# Substitutions in an antibody Fv against a DUF1844 protein

The target is a DUF1844 domain-containing protein from Myxococcota.

Target sequence: MAEQSVALGPVDFSTHVLSLASTALIAIGKMPAPDGEPHPVDLETGRHLIDVLGMLEVKTKGNLDEAESKLLGSLIYDLRVAFVDAQKTHGAT

Starting Fv, with each chain numbered sequentially: VH: QVQLVQSGAEVKKPGSSVKVSCKASGGTFNDFSVHWVRQAPGQGLEWIGRIILYNGKTNYNQKFKGRATITADKSTSTAYMELSSLRSEDTAVYYCAREEDNYLLGFDYWGQGTLVTVSS VL: QIQLTQSPSSLSASVGDRVTITCSASSSLYFLYWYQQKPGKAPKAWIYYTSYLQSGVPSRFSGSGSGTDYTLTISSLQPEDFATYYCQQILSLPYTFGGGTKVEIK

Structure prediction before any mutation:
Amino acid sequence: MAEQSVALGPVDFSTHVLSLASTALIAIGKMPAPDGEPHPVDLETGRHLIDVLGMLEVKTKGNLDEAESKLLGSLIYDLRVAFVDAQKTHGAT
Amino acid sequence: QVQLVQSGAEVKKPGSSVKVSCKASGGTFNDFSVHWVRQAPGQGLEWIGRIILYNGKTNYNQKFKGRATITADKSTSTAYMELSSLRSEDTAVYYCAREEDNYLLGFDYWGQGTLVTVSS
Amino acid sequence: QIQLTQSPSSLSASVGDRVTITCSASSSLYFLYWYQQKPGKAPKAWIYYTSYLQSGVPSRFSGSGSGTDYTLTISSLQPEDFATYYCQQILSLPYTFGGGTKVEIK
């Protein structure tokens, strides 16, 4: 099998939290999966990932630069709004 | 650095097909998608479709479904877009672009574009 | 499909002017992308996730917005900023672009 060697982008906090946020959006049905396959909505996984981001915000307090802190706050806010919308659409009665 | 190098300009007659290649070079690949976007002269950007390289799955803008076929050859790091039943309004520059999976970074690298001219 | 409407379609401004470009979405988004295209060249990634500058983008550029309304701002226009700017959404397939805003330096 032919494997392509990968030129890795910079490892940084911002790209990691963006990856977690995209996974949460996929889980709650707000973004297409990168594998192109349909996935059932999984609100429990979505809530868990949002909680992980919240935990990271607490654990990193005082250790993020301005851009990192703003990004993480924006992601958490956007995800919470999206989650409430997903609950209205897919939540059990 | 990562480069996407496309095949050269094409002149085609109505009713024929064109196949444009997009070879990644100068770097290494990771898991990503290759997208195709076209731009008619003096016009905006129009998304044609994509191929997800690790599983070969495609998605198409419905405007092009039935006429566009996107493929890839991982062993040569080359993606292809074929557009059939060409019309004069298909005259455009055709771009390939890369999108990394699992990151919200958008299209980080673009090919240089391939002019396809459809005329009698 | 999500439609993106850019405004204005073109503008002329002087070096040093503040320039604002808007992008309105037909449904609510969480984030938006911007590309710069110079004549005869491929588009370049410019702003990702609404407000974050790609590597090498001058700090005079900024992005903002939420919901359906997003902006790209150039705080002090420079001659090298002459280009067309496109917004893009990647939230749903098909991906869509705005119609573009051509910035001309007077």
């Amino acid at each position: 099998m032919a494997e392509q060697s990968v030129a890795l982008g910079p490892v940084d906090f911002s790209t990691h939290v963006l990856s977690l946020a995209s996974t949460a959006l996929i889980a709650i049905g707000k973004m297409p999966a990168p594998d192109g396959e349909p996935h059932p909505v999984d609100l429990e996984t979505g809530r868990h990932l949002i909680d992980v981001l919240g935990m990271l915000e607490v654990k990193t307090k005082g250790n993020l630069d301005e851009a990192e802190s703003k990004l993480l706050g924006s992601l958490i806010y956007d995800l919470r709004v999206a989650f409430v919308d997903a609950q209205k659409t897919h939540g059990a009665t | 650095q990562v480069q996407l190098v496309q095949s050269g300009a094409e002149v085609k007659k109505p009713g024929s097909s064109v196949k444009v290649s997009c070879k990644a070079s100068g770097g290494t690949f990771n898991d990503f998608s290759v997208h195709w976007v076209r731009q008619a002269p003096g016009q905006g950007l129009e998304w044609i479709g994509r191929i997800i390289l690790y599983n070969g799955k495609t998605n198409y803008n419905q405007k092009f479904k039935g006429r566009a076929t996107i493929t890839a050859d991982k062993s040569t790091s080359t993606a292809y877009m074929e557009l059939s039943s060409l019309r004069s309004e298909d005259t455009a520059v055709y771009y390939c672009a890369r999108e990394e999976d699992n990151y919200l970074l958008g299209f980080d690298y673009w090919g240089q574009g391939t002019l396809v001219t459809v005329s009698s | 499909q999500i439609q993106l409407t850019q405004s204005p379609s073109s503008l002329s401004a002087s070096v040093g002017d503040r320039v604002t470009i808007t992008c309105s979405a037909s449904s609510s988004l969480y984030f938006l992308y911007w590309y710069q295209q110079k004549p005869g060249k491929a588009p370049k990634a410019w702003i990702y996730y609404t407000s974050y500058l790609q590597s090498g983008v001058p700090s005079r550029f900024s992005g903002s917005g939420s919901g359906t309304d997003y902006t790209l701002t150039i705080s002090s226009l420079q001659p090298e900023d002459f280009a067309t700017y496109y917004c893009q959404q990647i939230l749903s397939l098909p991906y869509t672009f705005g119609g573009g805003t051509k910035v001309e330096i007077k």

All structures and binding outcomes here are computed predictions, not measurements.

1. Is light-chain L93R harmful or helpful? Harmful, the prediction suggests. L93, in CDR-L3, only grazes target P32, and with arginine the antibody cannot be placed confidently on the target. A long, charged side chain may be a poor neighbor for the nonpolar proline ring.

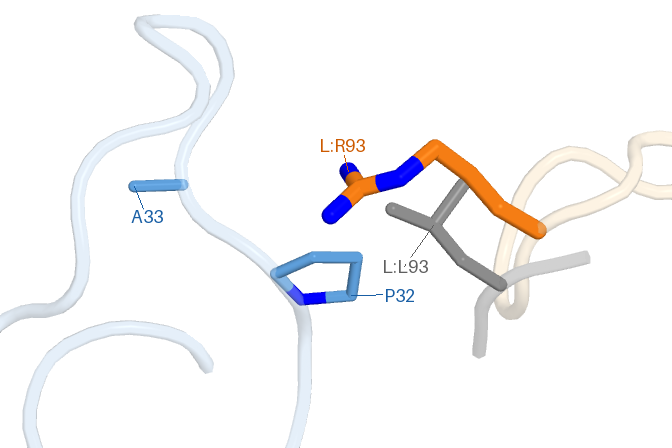
Light-chain L93R near target P32 and A33, with the old side chain gray, the new one orange and target residues blue. Each close-up shows one of several predicted models, with close polar atoms joined by dashes; the text counts only contacts that most of the models share.

2. Would the heavy-chain L104V mutant bind better or worse than the running best? Worse, as modelled. L104, in CDR-H3, rests against target L18, S22 and M31, whereas the mutant has no reliable pose. Valine is shorter and branches next to the backbone, so it may not reach that surface well from this loop.

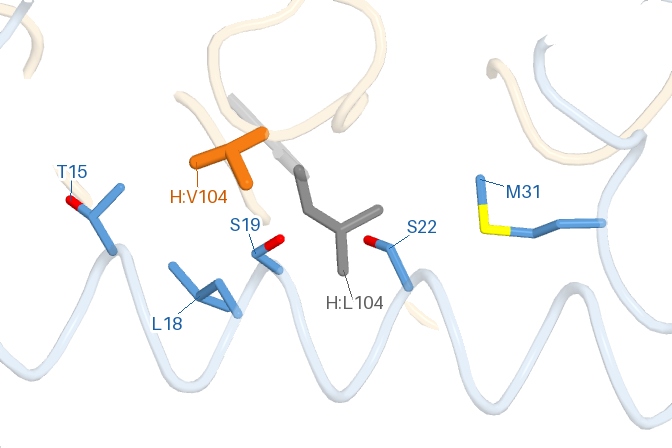
Heavy-chain L104V with target T15, L18, S19, S22 and M31.

3. Relative to the running best, would heavy-chain L104F be expected to raise or lower binding? Lower it, most likely. Leucine's fit against target L18, S22 and M31 gives way to an uncertain pose. Phenylalanine is also hydrophobic, which suggests that size and shape matter here.

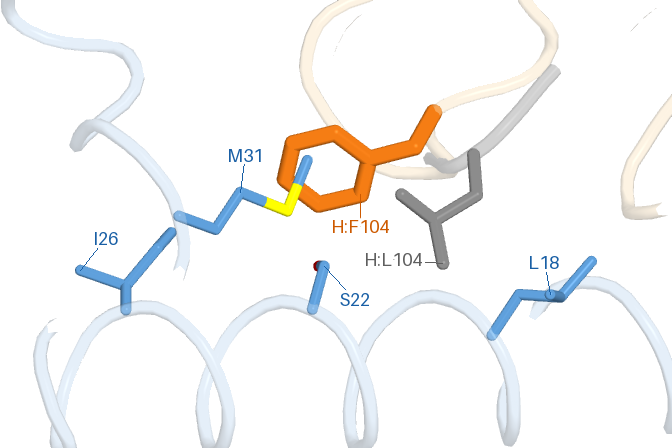
Heavy-chain L104F laid onto the earlier design's pose, with target L18, S22, I26 and M31.

4. Suppose heavy-chain N55Q/N102G and light-chain Y52W are swapped in. Would that be an upgrade for binding? No, a predicted downgrade. Beforehand, heavy-chain N55 hydrogen-bonds to the backbone of target D35, and the heavy-chain N102 backbone to target S19. Light-chain Y52 lies against target L71 and bonds to its backbone. All these sites change at once and no dependable pose results, so no single substitution can be blamed.

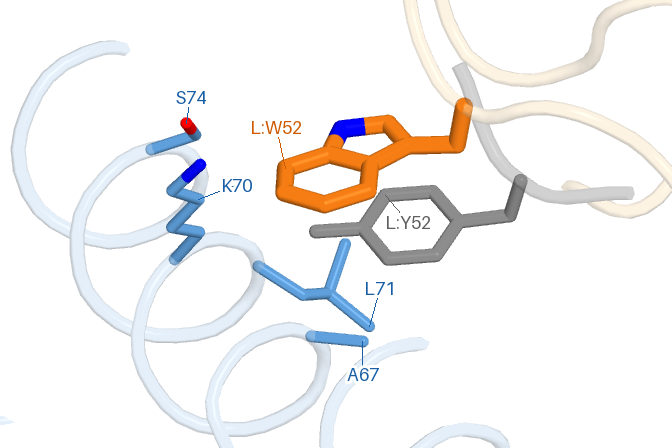
Light-chain Y52W with target A67, K70, L71 and S74.

5. Does heavy-chain Y103P reduce affinity for the target? No, predicted affinity increases, and this mutant becomes the running best. The tyrosine lies against target T15 and S19, while the proline meets S22 and M31. Its CDR-H3 neighbors adjust: heavy-chain N102 and L105 gain contact with target L18, and heavy-chain L104 with target A21. Heavy-chain D101 leaves target P34, the N102 backbone loses its bond to target S19, and light-chain Y49 leaves target L18. Proline restricts the backbone and may hold the loop in a shape that better fits this largely nonpolar patch.

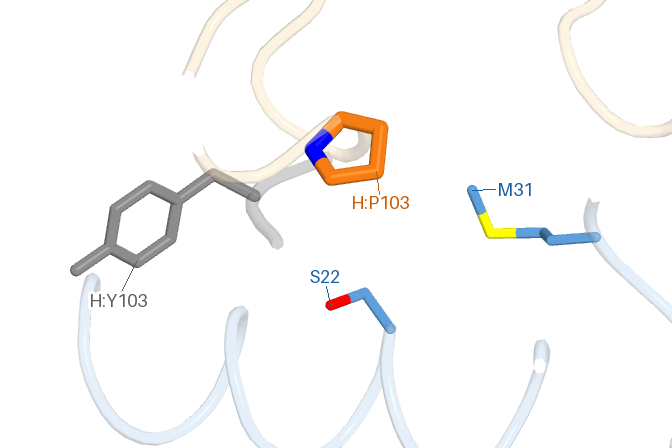
Heavy-chain Y103P with target S22 and M31, the old binder laid onto the new pose.

6. Is heavy-chain T28W/L104V with light-chain I90M harmful or helpful? Neither, by the prediction, and the running best stays. Heavy-chain position 28 has no stable contact either way, and light-chain position 90 goes from grazing target M31 and P32 to grazing only P32. Heavy-chain L104 contacts target L18, A21, S22, L25 and M31; valine keeps the M31 packing and makes a backbone hydrogen bond to S22. The pose shifts, trading some contacts for others, including a new bond from heavy-chain N102 to target T23. That rearrangement may offset valine's shorter reach.

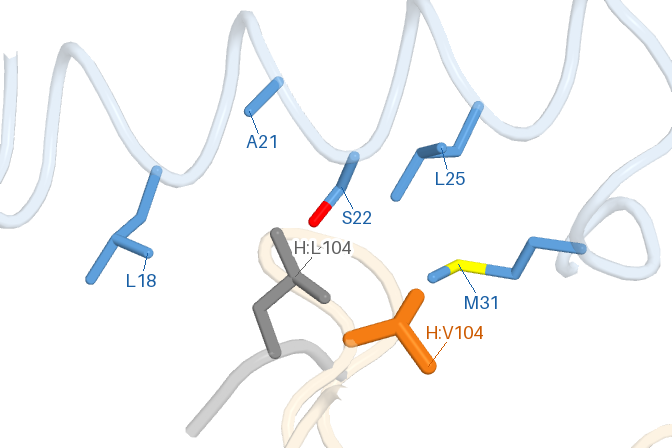
Heavy-chain L104V with target L18, A21, S22, L25 and M31.

7. Would the heavy-chain G26A mutant bind better or worse than the running best? About the same, as computed, so it is not kept. Neither residue at this CDR-H1 position steadily touches the target, so the added methyl group appears to have nothing to engage.

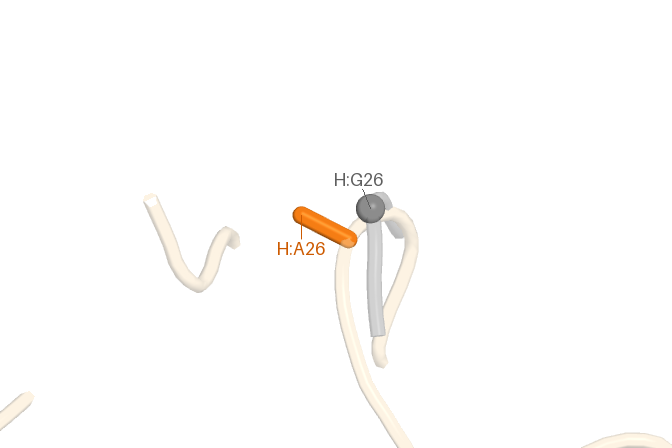
Heavy-chain G26A, with no target residue close enough to be drawn.

8. Would heavy-chain T28S be expected to raise or lower binding? Neither; it would likely leave binding unchanged, and T28 stays. Threonine has no lasting contact in the running best, while serine touches target V6. This small contact outside the main site seems to add little.

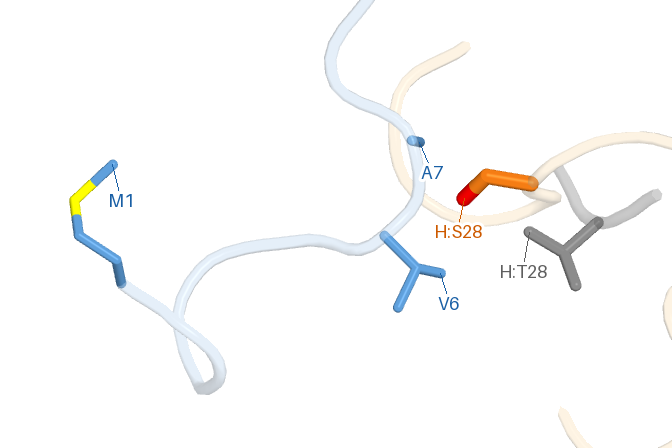
Heavy-chain T28S with target M1, V6 and A7.

9. Suppose light-chain Y30W is swapped in. Would that be an upgrade? No, it is modelled as a downgrade. Y30, in CDR-L1, sits against target A82 and hydrogen-bonds to D85. Tryptophan spreads over target K30, V81, A82 and D85 without that bond. Light-chain F31 gains contact with target M31, but light-chain Y52 loses its bond to the target L71 backbone and light-chain L93 its packing against target P32. The bulkier ring may unsettle the light chain's seating despite touching more surface.

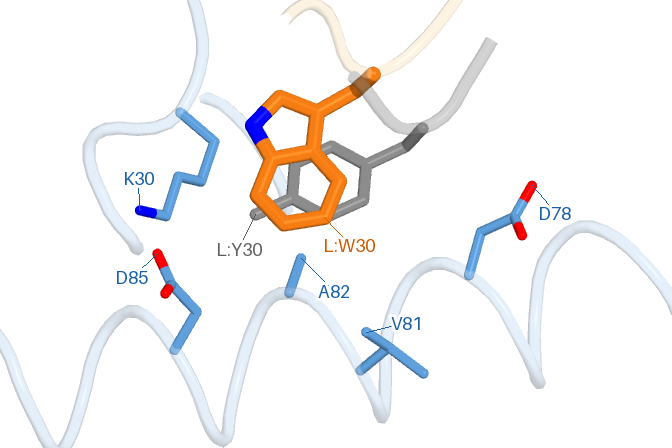
Light-chain Y30W with target K30, D78, V81, A82 and D85.

10. Does heavy-chain G27I reduce affinity? No, computed affinity seems steady, and the running best is unchanged. Isoleucine, like glycine, finds no consistent target contact, another sign that this stretch of CDR-H1 contributes little.

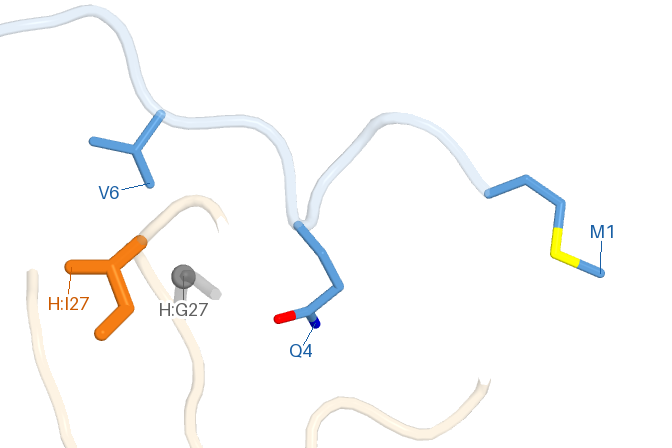
Heavy-chain G27I with target M1, Q4 and V6.

11. Is heavy-chain I52V/E100S with light-chain F31M harmful or helpful? Helpful, the prediction suggests, and all three pass into the running best. In CDR-H2, I52 touches target D35, while valine touches both P34 and D35, and heavy-chain R50 gains a hydrogen bond to the target A33 backbone. Heavy-chain position 100 has no stable contact before or after. Light-chain F31 rests on target L25, which methionine only brushes. The smaller valine may let CDR-H2 settle closer to the target loop, but this mutant alone cannot apportion the credit.

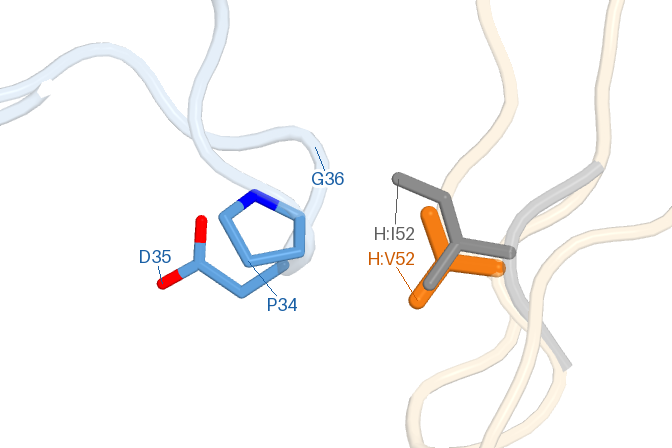
Heavy-chain I52V with target P34, D35 and G36.

12. Would the heavy-chain L105M mutant bind better or worse than the running best? Worse, as predicted. Leucine at this CDR-H3 position only skims target L18, and methionine packs against it more fully. The contacts do not explain the decline.

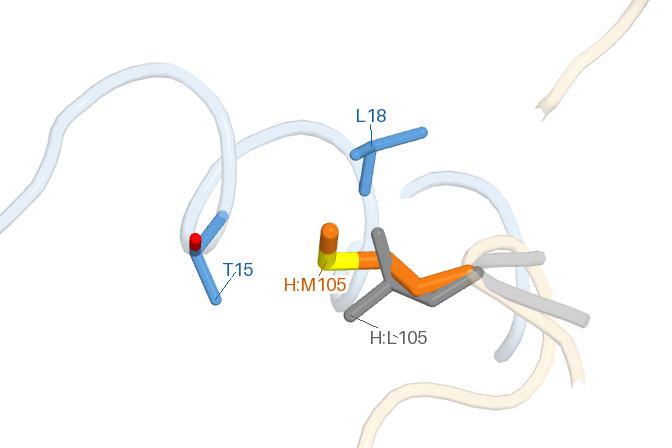
Heavy-chain L105M with target T15 and L18.

13. Relative to the running best, would heavy-chain V52I be expected to raise or lower binding? Lower it, most likely, and by a lot. Isoleucine still touches target P34 and D35, but hydrogen bonds vanish between heavy-chain R50 and the target A33 backbone, and between light-chain Y30 and target D85. This reversal isolates position 52 and shows that valine matters in the present design. One extra carbon may be enough to disturb the fit against the target loop.

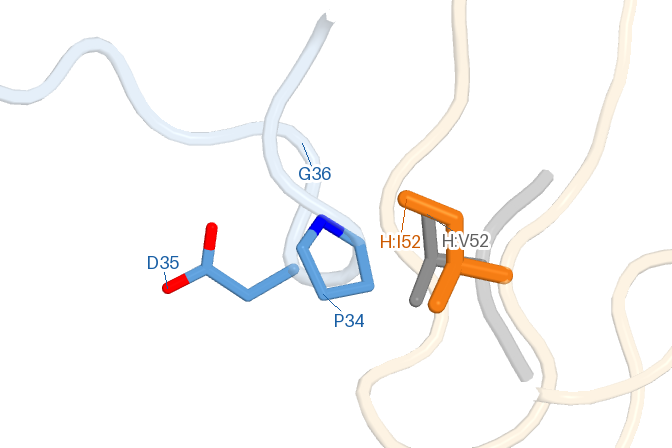
Heavy-chain V52I with target P34, D35 and G36.

14. Suppose heavy-chain T28S/V52L and light-chain L91G are swapped in. Would that be an upgrade? No, a large predicted downgrade. Heavy-chain position 28 remains without a steady contact, and light-chain position 91 still just brushes target K30, M31 and P32. Leucine keeps valine's contacts with target P34 and D35, but nearby heavy-chain N55 loses its bond to the D35 backbone. Extra bulk at position 52 is a plausible cause, though the other substitutions may contribute.

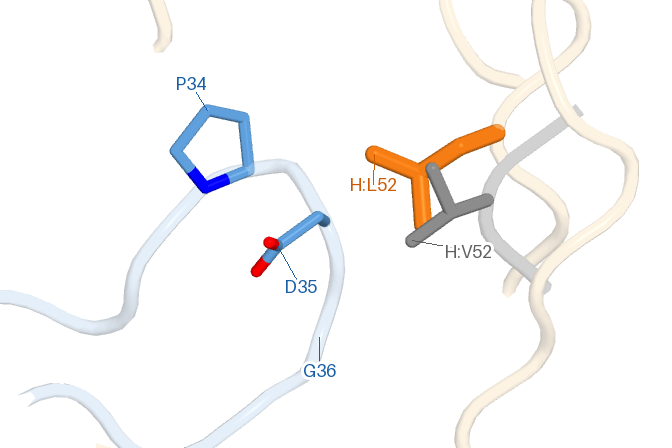
Heavy-chain V52L with target P34, D35 and G36.

15. Does light-chain L91R reduce affinity? No, modelled affinity holds steady, and L91 stays. Leucine in CDR-L3 lightly touches target K30, M31 and P32. Arginine packs against K30 but also brings its positive charge near that lysine's, so packing and repulsion may cancel.

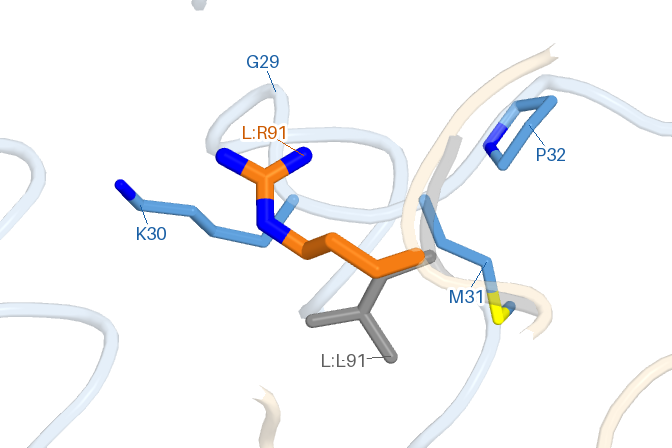
Light-chain L91R with target G29, K30, M31 and P32.

16. Is heavy-chain V52L with light-chain L32I/I90A harmful or helpful? Very harmful, according to the prediction. Heavy-chain position 52 still meets target P34 and D35. Light-chain position 32 has no stable contact either way, and light-chain position 90 stops grazing target M31 while staying near P32. Light-chain Y49 and L91 gain packing against target D78 and K30 respectively, while light-chain L93 loses it against target P32. V52L is again not isolated, but every mutant that enlarges V52 fares far worse, which suggests a tight space.

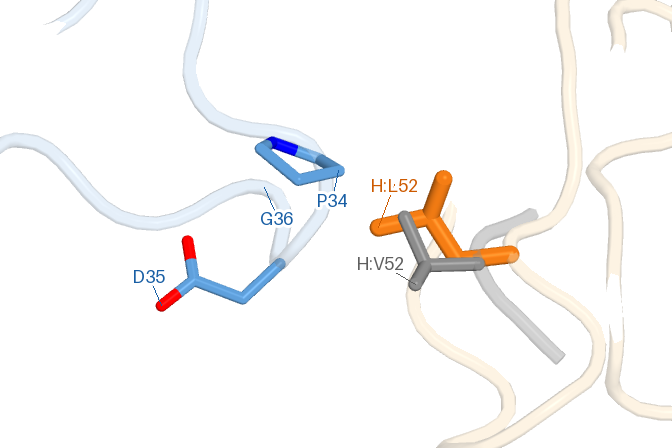
Heavy-chain V52L beside target P34, D35 and G36.

17. Would the light-chain Y30L mutant bind better or worse than the running best? Neither; it is predicted to be about the same and is not kept. Tyrosine contacts target K30 and A82 and hydrogen-bonds to D85, while leucine retains only A82. The bond therefore looks dispensable, and tryptophan's earlier cost more likely comes from its bulk.

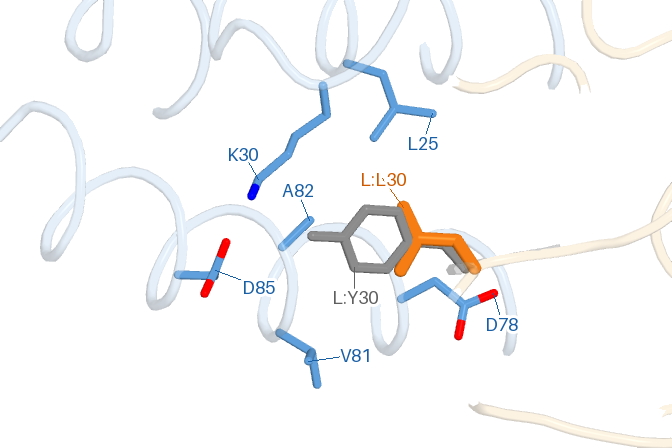
Light-chain Y30L with target L25, K30, D78, V81, A82 and D85.

The overall best design carries heavy-chain I52V/E100S/Y103P and light-chain F31M. It is predicted to bind far better than the starting design, with moderate confidence in the modelled interface.

Final sequence: VH: QVQLVQSGAEVKKPGSSVKVSCKASGGTFNDFSVHWVRQAPGQGLEWIGRIVLYNGKTNYNQKFKGRATITADKSTSTAYMELSSLRSEDTAVYYCARESDNPLLGFDYWGQGTLVTVSS VL: QIQLTQSPSSLSASVGDRVTITCSASSSLYMLYWYQQKPGKAPKAWIYYTSYLQSGVPSRFSGSGSGTDYTLTISSLQPEDFATYYCQQILSLPYTFGGGTKVEIK

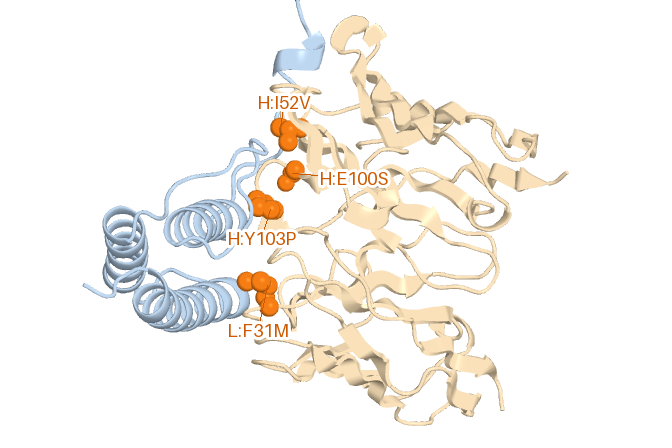
The final complex, with the target pale blue, the binder pale orange and side chains that differ from the start as orange spheres.

On the target patch formed by L18, A21, S22, L25 and M31, the predictions favor a CDR-H3 with proline at heavy-chain 103 and leucine at 104, beside an N102 that bonds to the target T15 backbone. Against the target loop from A33 to E37, they favor a small, nonpolar valine at heavy-chain 52 among polar neighbors: heavy-chain R50 and N55 bond to the target backbone, and heavy-chain K57 forms a salt bridge with target E37. Light-chain tyrosines Y49 and Y52 combine packing with hydrogen bonds along target L71, L75 and D78. Light-chain 30 accepts tyrosine or leucine against target A82, and light-chain L93 offers a nonpolar surface to target P32.

The predictions disfavor isoleucine and probably leucine at heavy-chain 52, methionine at heavy-chain 105 and tryptophan at light-chain 30. In the starting design, they also disfavor arginine at light-chain 93 and valine or phenylalanine at heavy-chain 104. Substitutions at heavy-chain 26 to 28 make little difference, and a side chain that touches more of the target does not necessarily improve predicted binding.